Antibody design against a bacterial 4Fe-4S dicluster domain-containing protein

Target sequence: MGRFKISVNPEGCDGCAICLDVCPRGVFELESEKAVVSNAEKCENCTACFKQCPQKVISIGVPIENFYQ

Starting antibody Fv, numbered sequentially along each chain: VH: QVQLVQSGGEVKKPGASVKVSCKASGYIYPYDIISWVRQAPGQGLEWMGWIDLTSGETNYEQKFQGRVTMTTDTSTGTAYMELRSLTSDDTAVYYCARGYKLPSGGAPSNRRIVWGQGTTVTVSS VL: DIQLTQSPDSLAVSLGERATINCKSSQSLLYDRFKRNLLAWYQQKPGQPPKLLIYWASSRESGVPDRFSGSGSGTDFTLTISSLQAEDVAVYYCQQGLDDPYTFGGGTKVDIK

In silico complex, binder last:
Amino acid sequence: MGRFKISVNPEGCDGCAICLDVCPRGVFELESEKAVVSNAEKCENCTACFKQCPQKVISIGVPIENFYQ
Amino acid sequence: QVQLVQSGGEVKKPGASVKVSCKASGYIYPYDIISWVRQAPGQGLEWMGWIDLTSGETNYEQKFQGRVTMTTDTSTGTAYMELRSLTSDDTAVYYCARGYKLPSGGAPSNRRIVWGQGTTVTVSS
Amino acid sequence: DIQLTQSPDSLAVSLGERATINCKSSQSLLYDRFKRNLLAWYQQKPGQPPKLLIYWASSRESGVPDRFSGSGSGTDFTLTISSLQAEDVAVYYCQQGLDDPYTFGGGTKVDIK
Repeated sequence: MGRFKISVNPEGCDGCAICLDVCPRGVFELESEKAVVSNAEKCENCTACFKQCPQKVISIGVPIENFYQ
Repeated sequence: QVQLVQSGGEVKKPGASVKVSCKASGYIYPYDIISWVRQAPGQGLEWMGWIDLTSGETNYEQKFQGRVTMTTDTSTGTAYMELRSLTSDDTAVYYCARGYKLPSGGAPSNRRIVWGQGTTVTVSS
Repeated sequence: DIQLTQSPDSLAVSLGERATINCKSSQSLLYDRFKRNLLAWYQQKPGQPPKLLIYWASSRESGVPDRFSGSGSGTDFTLTISSLQAEDVAVYYCQQGLDDPYTFGGGTKVDIK
């Protein structure tokens, strides 16, 4: 039940798939040889993907919907 | 461009050791590895093992366990492979290759792999 | 250990014709974490190191011509050269990346007929 804003900067992503490998929840998939977020709702904010991305192109934010809604 | 430069060819007697160097240029990322692969004359490619350039963690093929030691010097970006107790069956070209490993289980990814030029080791009596 | 069996051991193909190389694995190479088969194809010319053509069974490495394609899944994989060029004369190897030792196939020599 993840509501975290998670994104990949596609211009910096080189398609190494480390984020797919470390994510325990299957948040990412490969599209056009780059990581994309396909199941953001499954994210549990463990931050492994952010910490281990060699290109540092992954961002994880807190849910803001309760703040602005 | 990343380049790998290996040390020069060597001729050894049976029972001796050889230590091959492999110098990488460029930035070292987490999970970067150097793999070692050899090829006997007229034969196919044989995986020997890899070493993680950051942690120094190694993964050796079982037939080389006890005879091979892989090391790194992170200050120079150089990996080393030492093979001991040489026999004529160890005559081969030894290649290093730079890639990265997948963190779960250490499977090498071949994406963007870069190869050294090869080092010929001849073992003859 | 995962065994890779390449076939044929050699083939001769006329310029501009299709070359097909097979690699059969003793075990499935599917990696569940991102649903890819961890098989690579290399080209090697005499006196040179191997050159990566295909990774994850079907993904073409940057700079590799479109005539090279990889296909297959599980245990059966194919490298296809859709229109053989003179510079494609080489030995081709598959390699699995699923389990150590990360074994290579025995190689397939491709020549011009």

All structures and binding effects here are computed estimates that only experiments could confirm.

1. Problem: Do heavy-chain Y100R, L102F and R112Y, with light-chain Y31W, improve predicted binding? Solution: No, it falls, and the starting antibody remains the working design. Heavy-chain Y100 in CDR-H3 originally rests against target C16 and I18 and hydrogen-bonds to the C16 backbone, while light-chain Y31 hydrogen-bonds to target D21. The other two positions only graze the target. The variant cannot be placed reliably, and no single swap can be blamed.

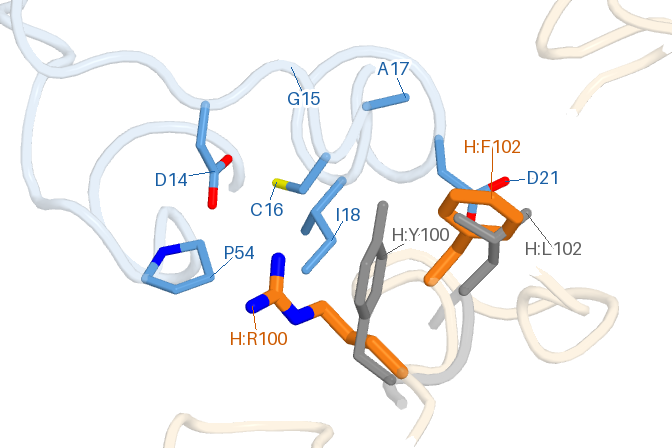
Heavy-chain Y100R and L102F are overlaid on the earlier pose near target C16, I18 and D21, with old side chains gray, new ones orange and target residues blue. Only one of the repeated predictions is pictured each time, with dashes for its possible hydrogen bonds; the text follows the consensus of the predictions, so the two can differ.

2. Problem: Is the heavy-chain Y31Q variant predicted to bind worse than the working design? Solution: Yes, worse, so it is dropped. This CDR-H1 tyrosine lies against target Q52 and hydrogen-bonds to it. With glutamine, the binding position becomes uncertain, so the ring may be a useful support in this background.

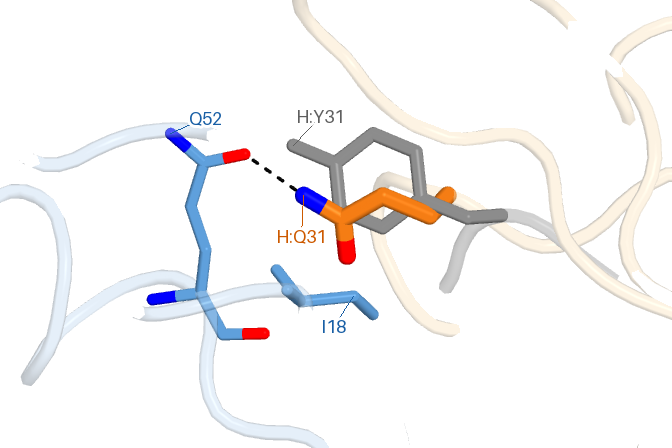
Heavy-chain Y31Q is shown with target I18 and Q52.

3. Problem: How does light-chain F34I compare with the working design in predicted affinity? Solution: It outperforms it and is carried forward. Isoleucine keeps this CDR-L1 position against target A17 and L20 and adds contact with D21, which heavy-chain L102 now also presses against. A smaller, branched side chain may seat better on this hydrophobic patch than a flat ring.

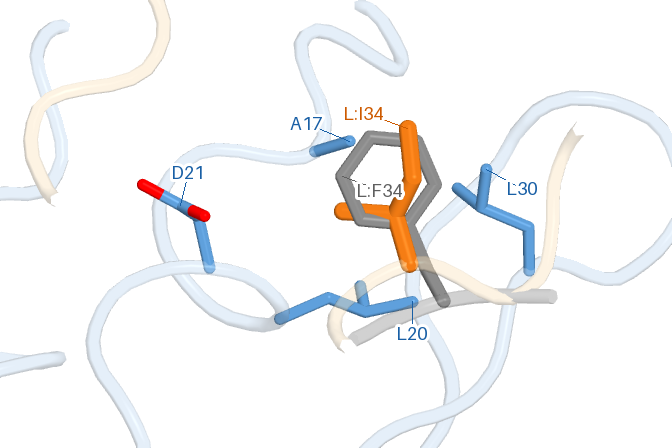
Light-chain F34I is shown with target A17, L20, D21 and L30.

4. Problem: Does heavy-chain R112P improve predicted binding? Solution: No, it falls sharply, and R112 stays. In the working design, this CDR-H3 arginine forms a salt bridge with target D14. The variant has no dependable placement. Proline removes the charge and restricts the backbone, and either could matter.

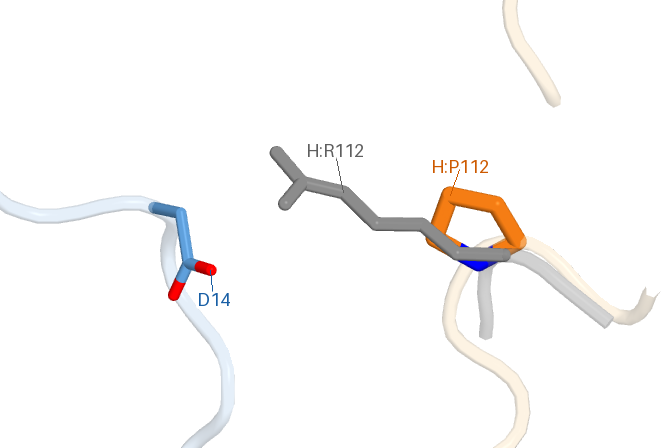
Heavy-chain R112P is overlaid on the earlier pose beside target D14.

5. Problem: Is a variant with heavy-chain L102I and R111N and light-chain R33L and S59Q predicted to bind worse? Solution: Yes, and all are discarded. Beforehand, heavy-chain R111 hydrogen-bonds to the target D14 backbone, light-chain R33 forms a salt bridge with target D21, and heavy-chain L102 also touches D21. Light-chain S59 just brushes target E33. The new complex is too uncertain to read, though losing positive charge near acidic residues is a plausible cost.

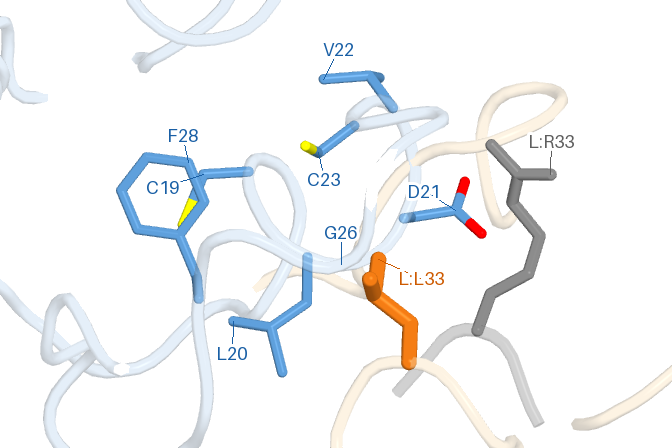
Light-chain R33L is overlaid on the earlier pose near target L20, D21, V22 and C23.

6. Problem: How does heavy-chain R111K compare in predicted affinity? Solution: It comes out ahead and joins the working design. Lysine keeps this CDR-H3 position's charge and its contact with target G15, but loses the hydrogen bond to the D14 backbone. The contacts do not explain the gain.

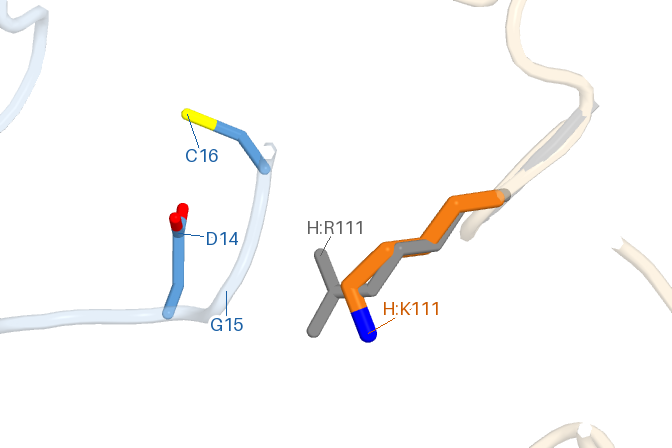
Heavy-chain R111K is shown with target D14, G15 and C16.

7. Problem: Does light-chain D32S improve predicted binding? Solution: No, it stays about the same, and the swap is not kept. Neither side chain at this CDR-L1 position touches the target consistently. A hydrogen bond from light-chain Y55 to target E33 appears elsewhere, without evident benefit.

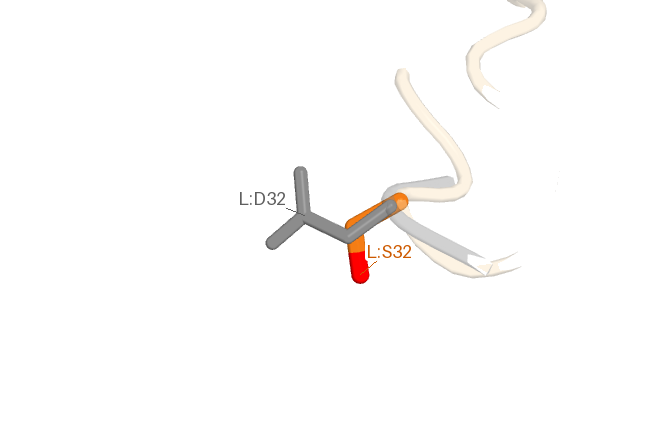
Light-chain D32S is shown with no target residue close enough to draw.

8. Problem: Is a variant with heavy-chain Y31Q, D52N, G106K and P108I predicted to bind worse? Solution: No, it is better, and all four enter the working design. Heavy-chain Q31 trades tyrosine's contacts with target Q52 for a hydrogen bond to that residue's backbone and contact with I18. The other swapped positions make no lasting target contact before or after.

Elsewhere on the heavy chain, Y29 gains a hydrogen bond to target Q55, P103 reaches target Q52, and K111 forms a salt bridge with target E33, while S104 loses its bond to the target D21 backbone. Loop reshaping or added positive charge may help, but no swap can take the credit. Y31Q alone fared worse in step 2, so its effect may depend on its surroundings.

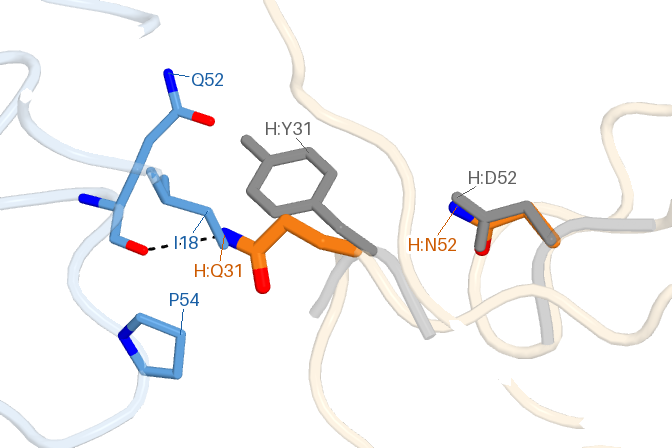
Heavy-chain Y31Q and D52N are shown with target I18, Q52 and P54.

9. Problem: How do heavy-chain Y29F and Y100R, with light-chain Y31R and R33M, compare in predicted affinity? Solution: They fall far short and are dropped. Heavy-chain F29 keeps contact with target P54 but lacks the hydroxyl that bonded to Q55. Heavy-chain R100 gives up target C16 for a salt bridge with D14. At target D21, light-chain R31 replaces a hydrogen bond with a salt bridge, while light-chain M33 loses arginine's salt bridge and backbone bonds. The new charge pairs apparently cannot offset the combined losses.

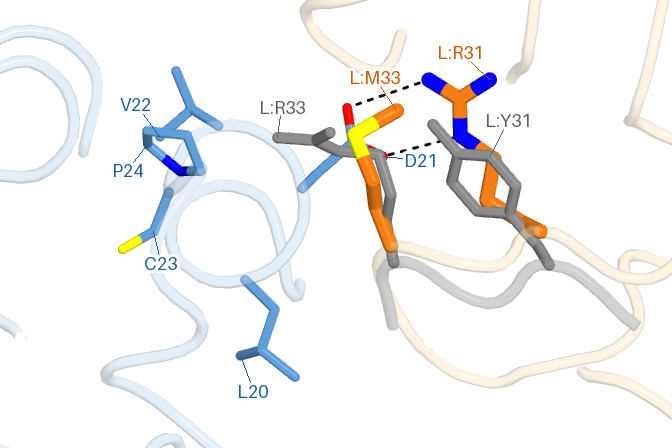
Light-chain R33M and Y31R are shown with target L20, D21, V22 and C23.

10. Problem: Does heavy-chain Y100N improve predicted binding? Solution: No, it weakens, and tyrosine stays. Asparagine holds neither the hydrogen bond to the target C16 backbone nor the contacts with C16 and I18, probably because it is too short. Light-chain R33 also loses its bond to the target C23 backbone.

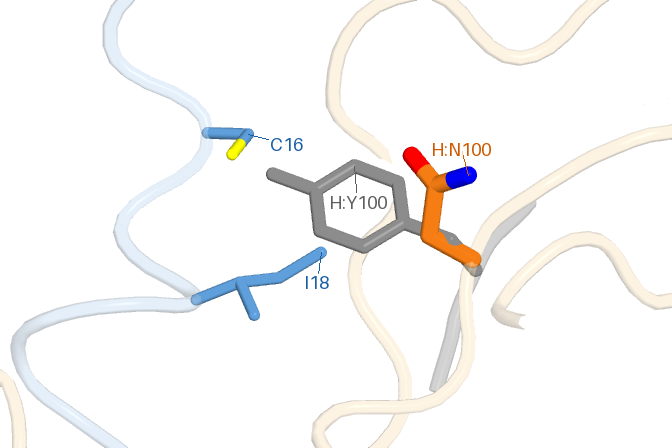
Heavy-chain Y100N is shown with target C16 and I18.

11. Problem: Is heavy-chain S104M predicted to bind worse? Solution: No, the two are comparable, and serine is retained. Methionine loses the hydroxyl's hydrogen bond to target D21, but keeps the bond made by its own backbone and adds contact with V22. Heavy-chain R112 gains contact with target D14, while light-chain R33 loses its bond to target C23. These changes may roughly cancel.

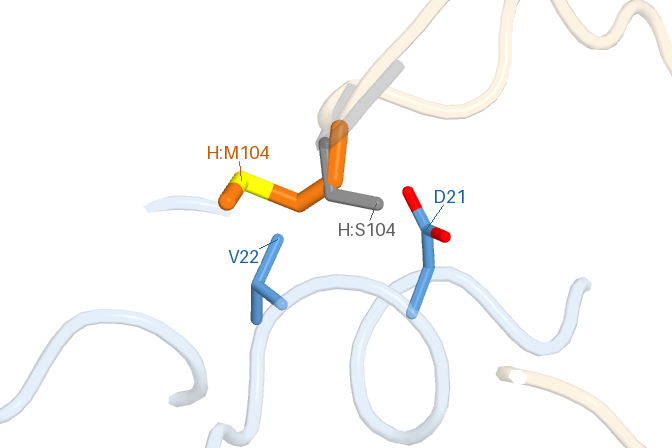
Heavy-chain S104M is shown with target D21 and V22.

12. Problem: How does heavy-chain K111P compare in predicted affinity? Solution: It falls well short, so lysine stays. Proline loses both the contact with target G15 and the salt bridge with E33. Light-chain R36, W56 and S59 engage target E33 instead, while light-chain Y55 lets go of it. The substitute contacts seem insufficient, and proline may also distort CDR-H3.

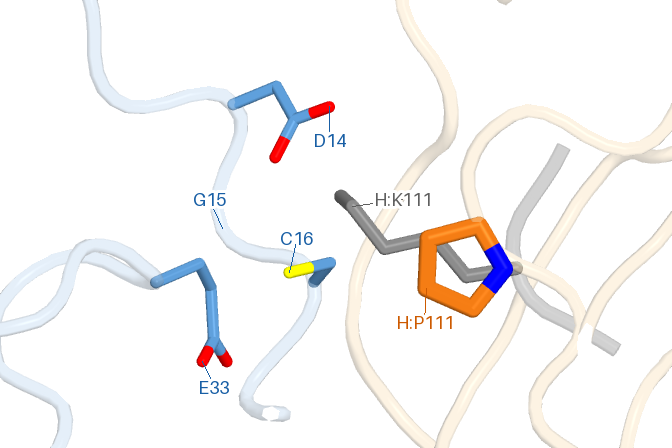
Heavy-chain K111P is shown with target D14, G15, C16 and E33.

13. Problem: Do heavy-chain Y100M, P103R and R112T, with light-chain S59Y, improve predicted binding? Solution: No, it is far weaker, and none is kept. The antibody sits in a different pose. Heavy-chain M100 leaves target C16 and I18 for V22, A48 and Q52, and heavy-chain T112 bonds to Q52 instead of pairing with D14. Heavy-chain R103 hydrogen-bonds to target D21 and C23 but loses proline's fit against I18, V22 and Q52. Light-chain Y59 meets target P54. The individual effects cannot be separated.

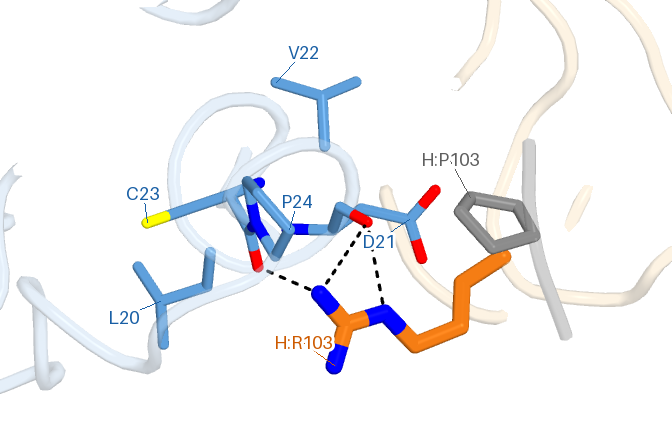
Heavy-chain P103R is shown near target D21, V22 and C23, with the old binder overlaid on the new pose.

14. Problem: Is heavy-chain S104D predicted to bind worse? Solution: Yes, much worse, and it is dropped. Serine hydrogen-bonds to target D21, whereas the aspartate variant cannot be positioned with confidence. Since the larger, neutral methionine is tolerated here, repulsion from D21 is a likelier cause than size.

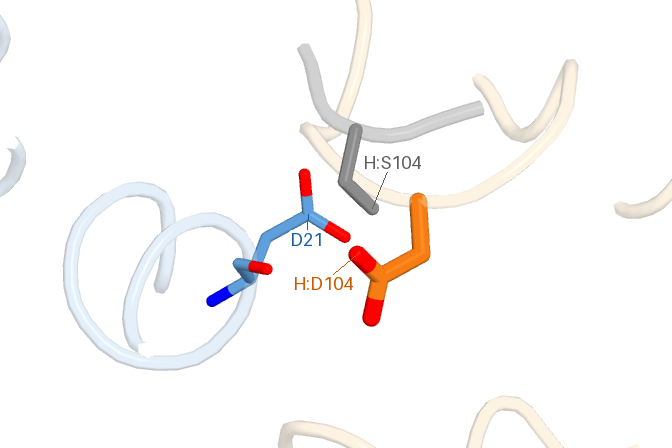
Heavy-chain S104D is overlaid on the earlier pose beside target D21.

15. Problem: How does heavy-chain Y100H compare in predicted affinity? Solution: It falls short, so tyrosine remains. Histidine keeps the hydrogen bond to the target C16 backbone and touches both C16 and I18, although heavy-chain P103 loses target Q52. The contacts explain little, but a smaller, more polar ring may cover this surface less well.

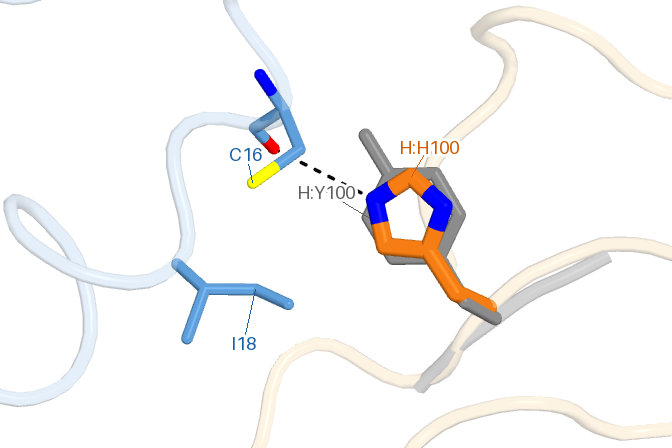
Heavy-chain Y100H is shown with target C16 and I18.

16. Problem: Does light-chain R33N improve predicted binding? Solution: No, it is about level, and arginine is retained. Asparagine gives up the salt bridge with target D21 and the bond to the C23 backbone, but hydrogen-bonds to both the side chain and backbone of D21. A neutral donor appears sufficient here.

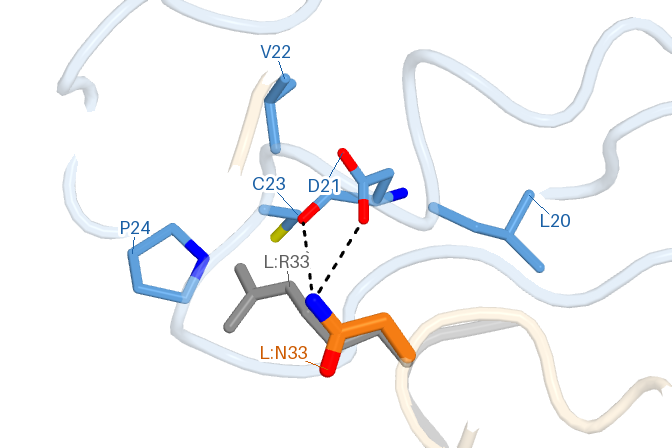
Light-chain R33N is shown with target L20, D21, V22, C23 and P24.

17. Problem: Is heavy-chain R112D predicted to bind worse? Solution: Yes, far worse, and it is discarded. The salt bridge with target D14 disappears, and aspartate finds no stable partner. The pose shifts, with heavy-chain K111 and light-chain Y55 both losing target E33. Together with step 4, this suggests that pairing a positive charge with D14 helps anchor the antibody.

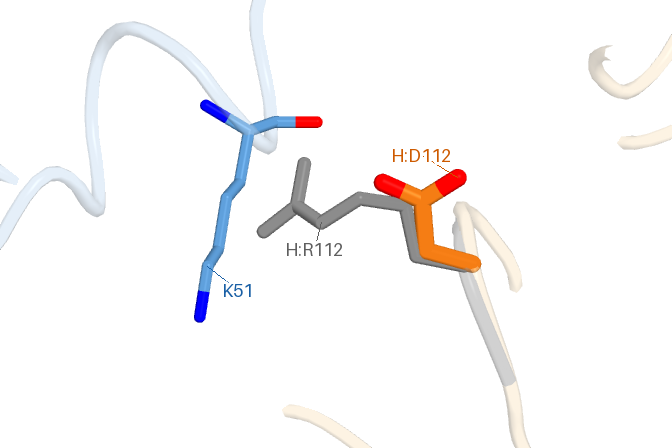
Heavy-chain R112D is shown with target K51, with the old binder overlaid on the new pose.

The best design is the one from step 8, carrying light-chain F34I and heavy-chain Y31Q, D52N, G106K, P108I and R111K. It is predicted to bind far better than the starting antibody, with a confidently modelled interface.

Final sequence: VH: QVQLVQSGGEVKKPGASVKVSCKASGYIYPQDIISWVRQAPGQGLEWMGWINLTSGETNYEQKFQGRVTMTTDTSTGTAYMELRSLTSDDTAVYYCARGYKLPSGKAISNKRIVWGQGTTVTVSS VL: DIQLTQSPDSLAVSLGERATINCKSSQSLLYDRIKRNLLAWYQQKPGQPPKLLIYWASSRESGVPDRFSGSGSGTDFTLTISSLQAEDVAVYYCQQGLDDPYTFGGGTKVDIK

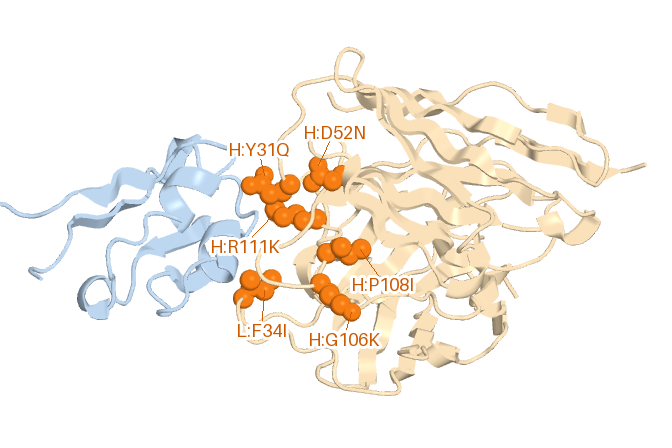
The final complex is shown with the target pale blue, the binder pale orange and side chains that differ from the start as orange spheres.

For this target, the predictions favor positive charge facing the acidic residues: arginine at heavy-chain 112 for target D14, and lysine at heavy-chain 111 for target E33. Target D21 draws hydrogen bonds from heavy-chain S104 and light-chain Y31 and R33. There is some latitude there, since methionine at heavy-chain 104 or asparagine at light-chain 33 is predicted to do about as well.

On the less polar surface, the predictions favor tyrosine at heavy-chain 100 over target C16 and I18, and isoleucine at light-chain 34 against target A17 and L20. Heavy-chain P103, Y29 and Q31 and light-chain W56 complete much of the modelled interface, though their separate contributions remain unsettled. The predictions argue against smaller polar residues at heavy-chain 100, proline at heavy-chain 111 or 112, and aspartate at heavy-chain 104 or 112.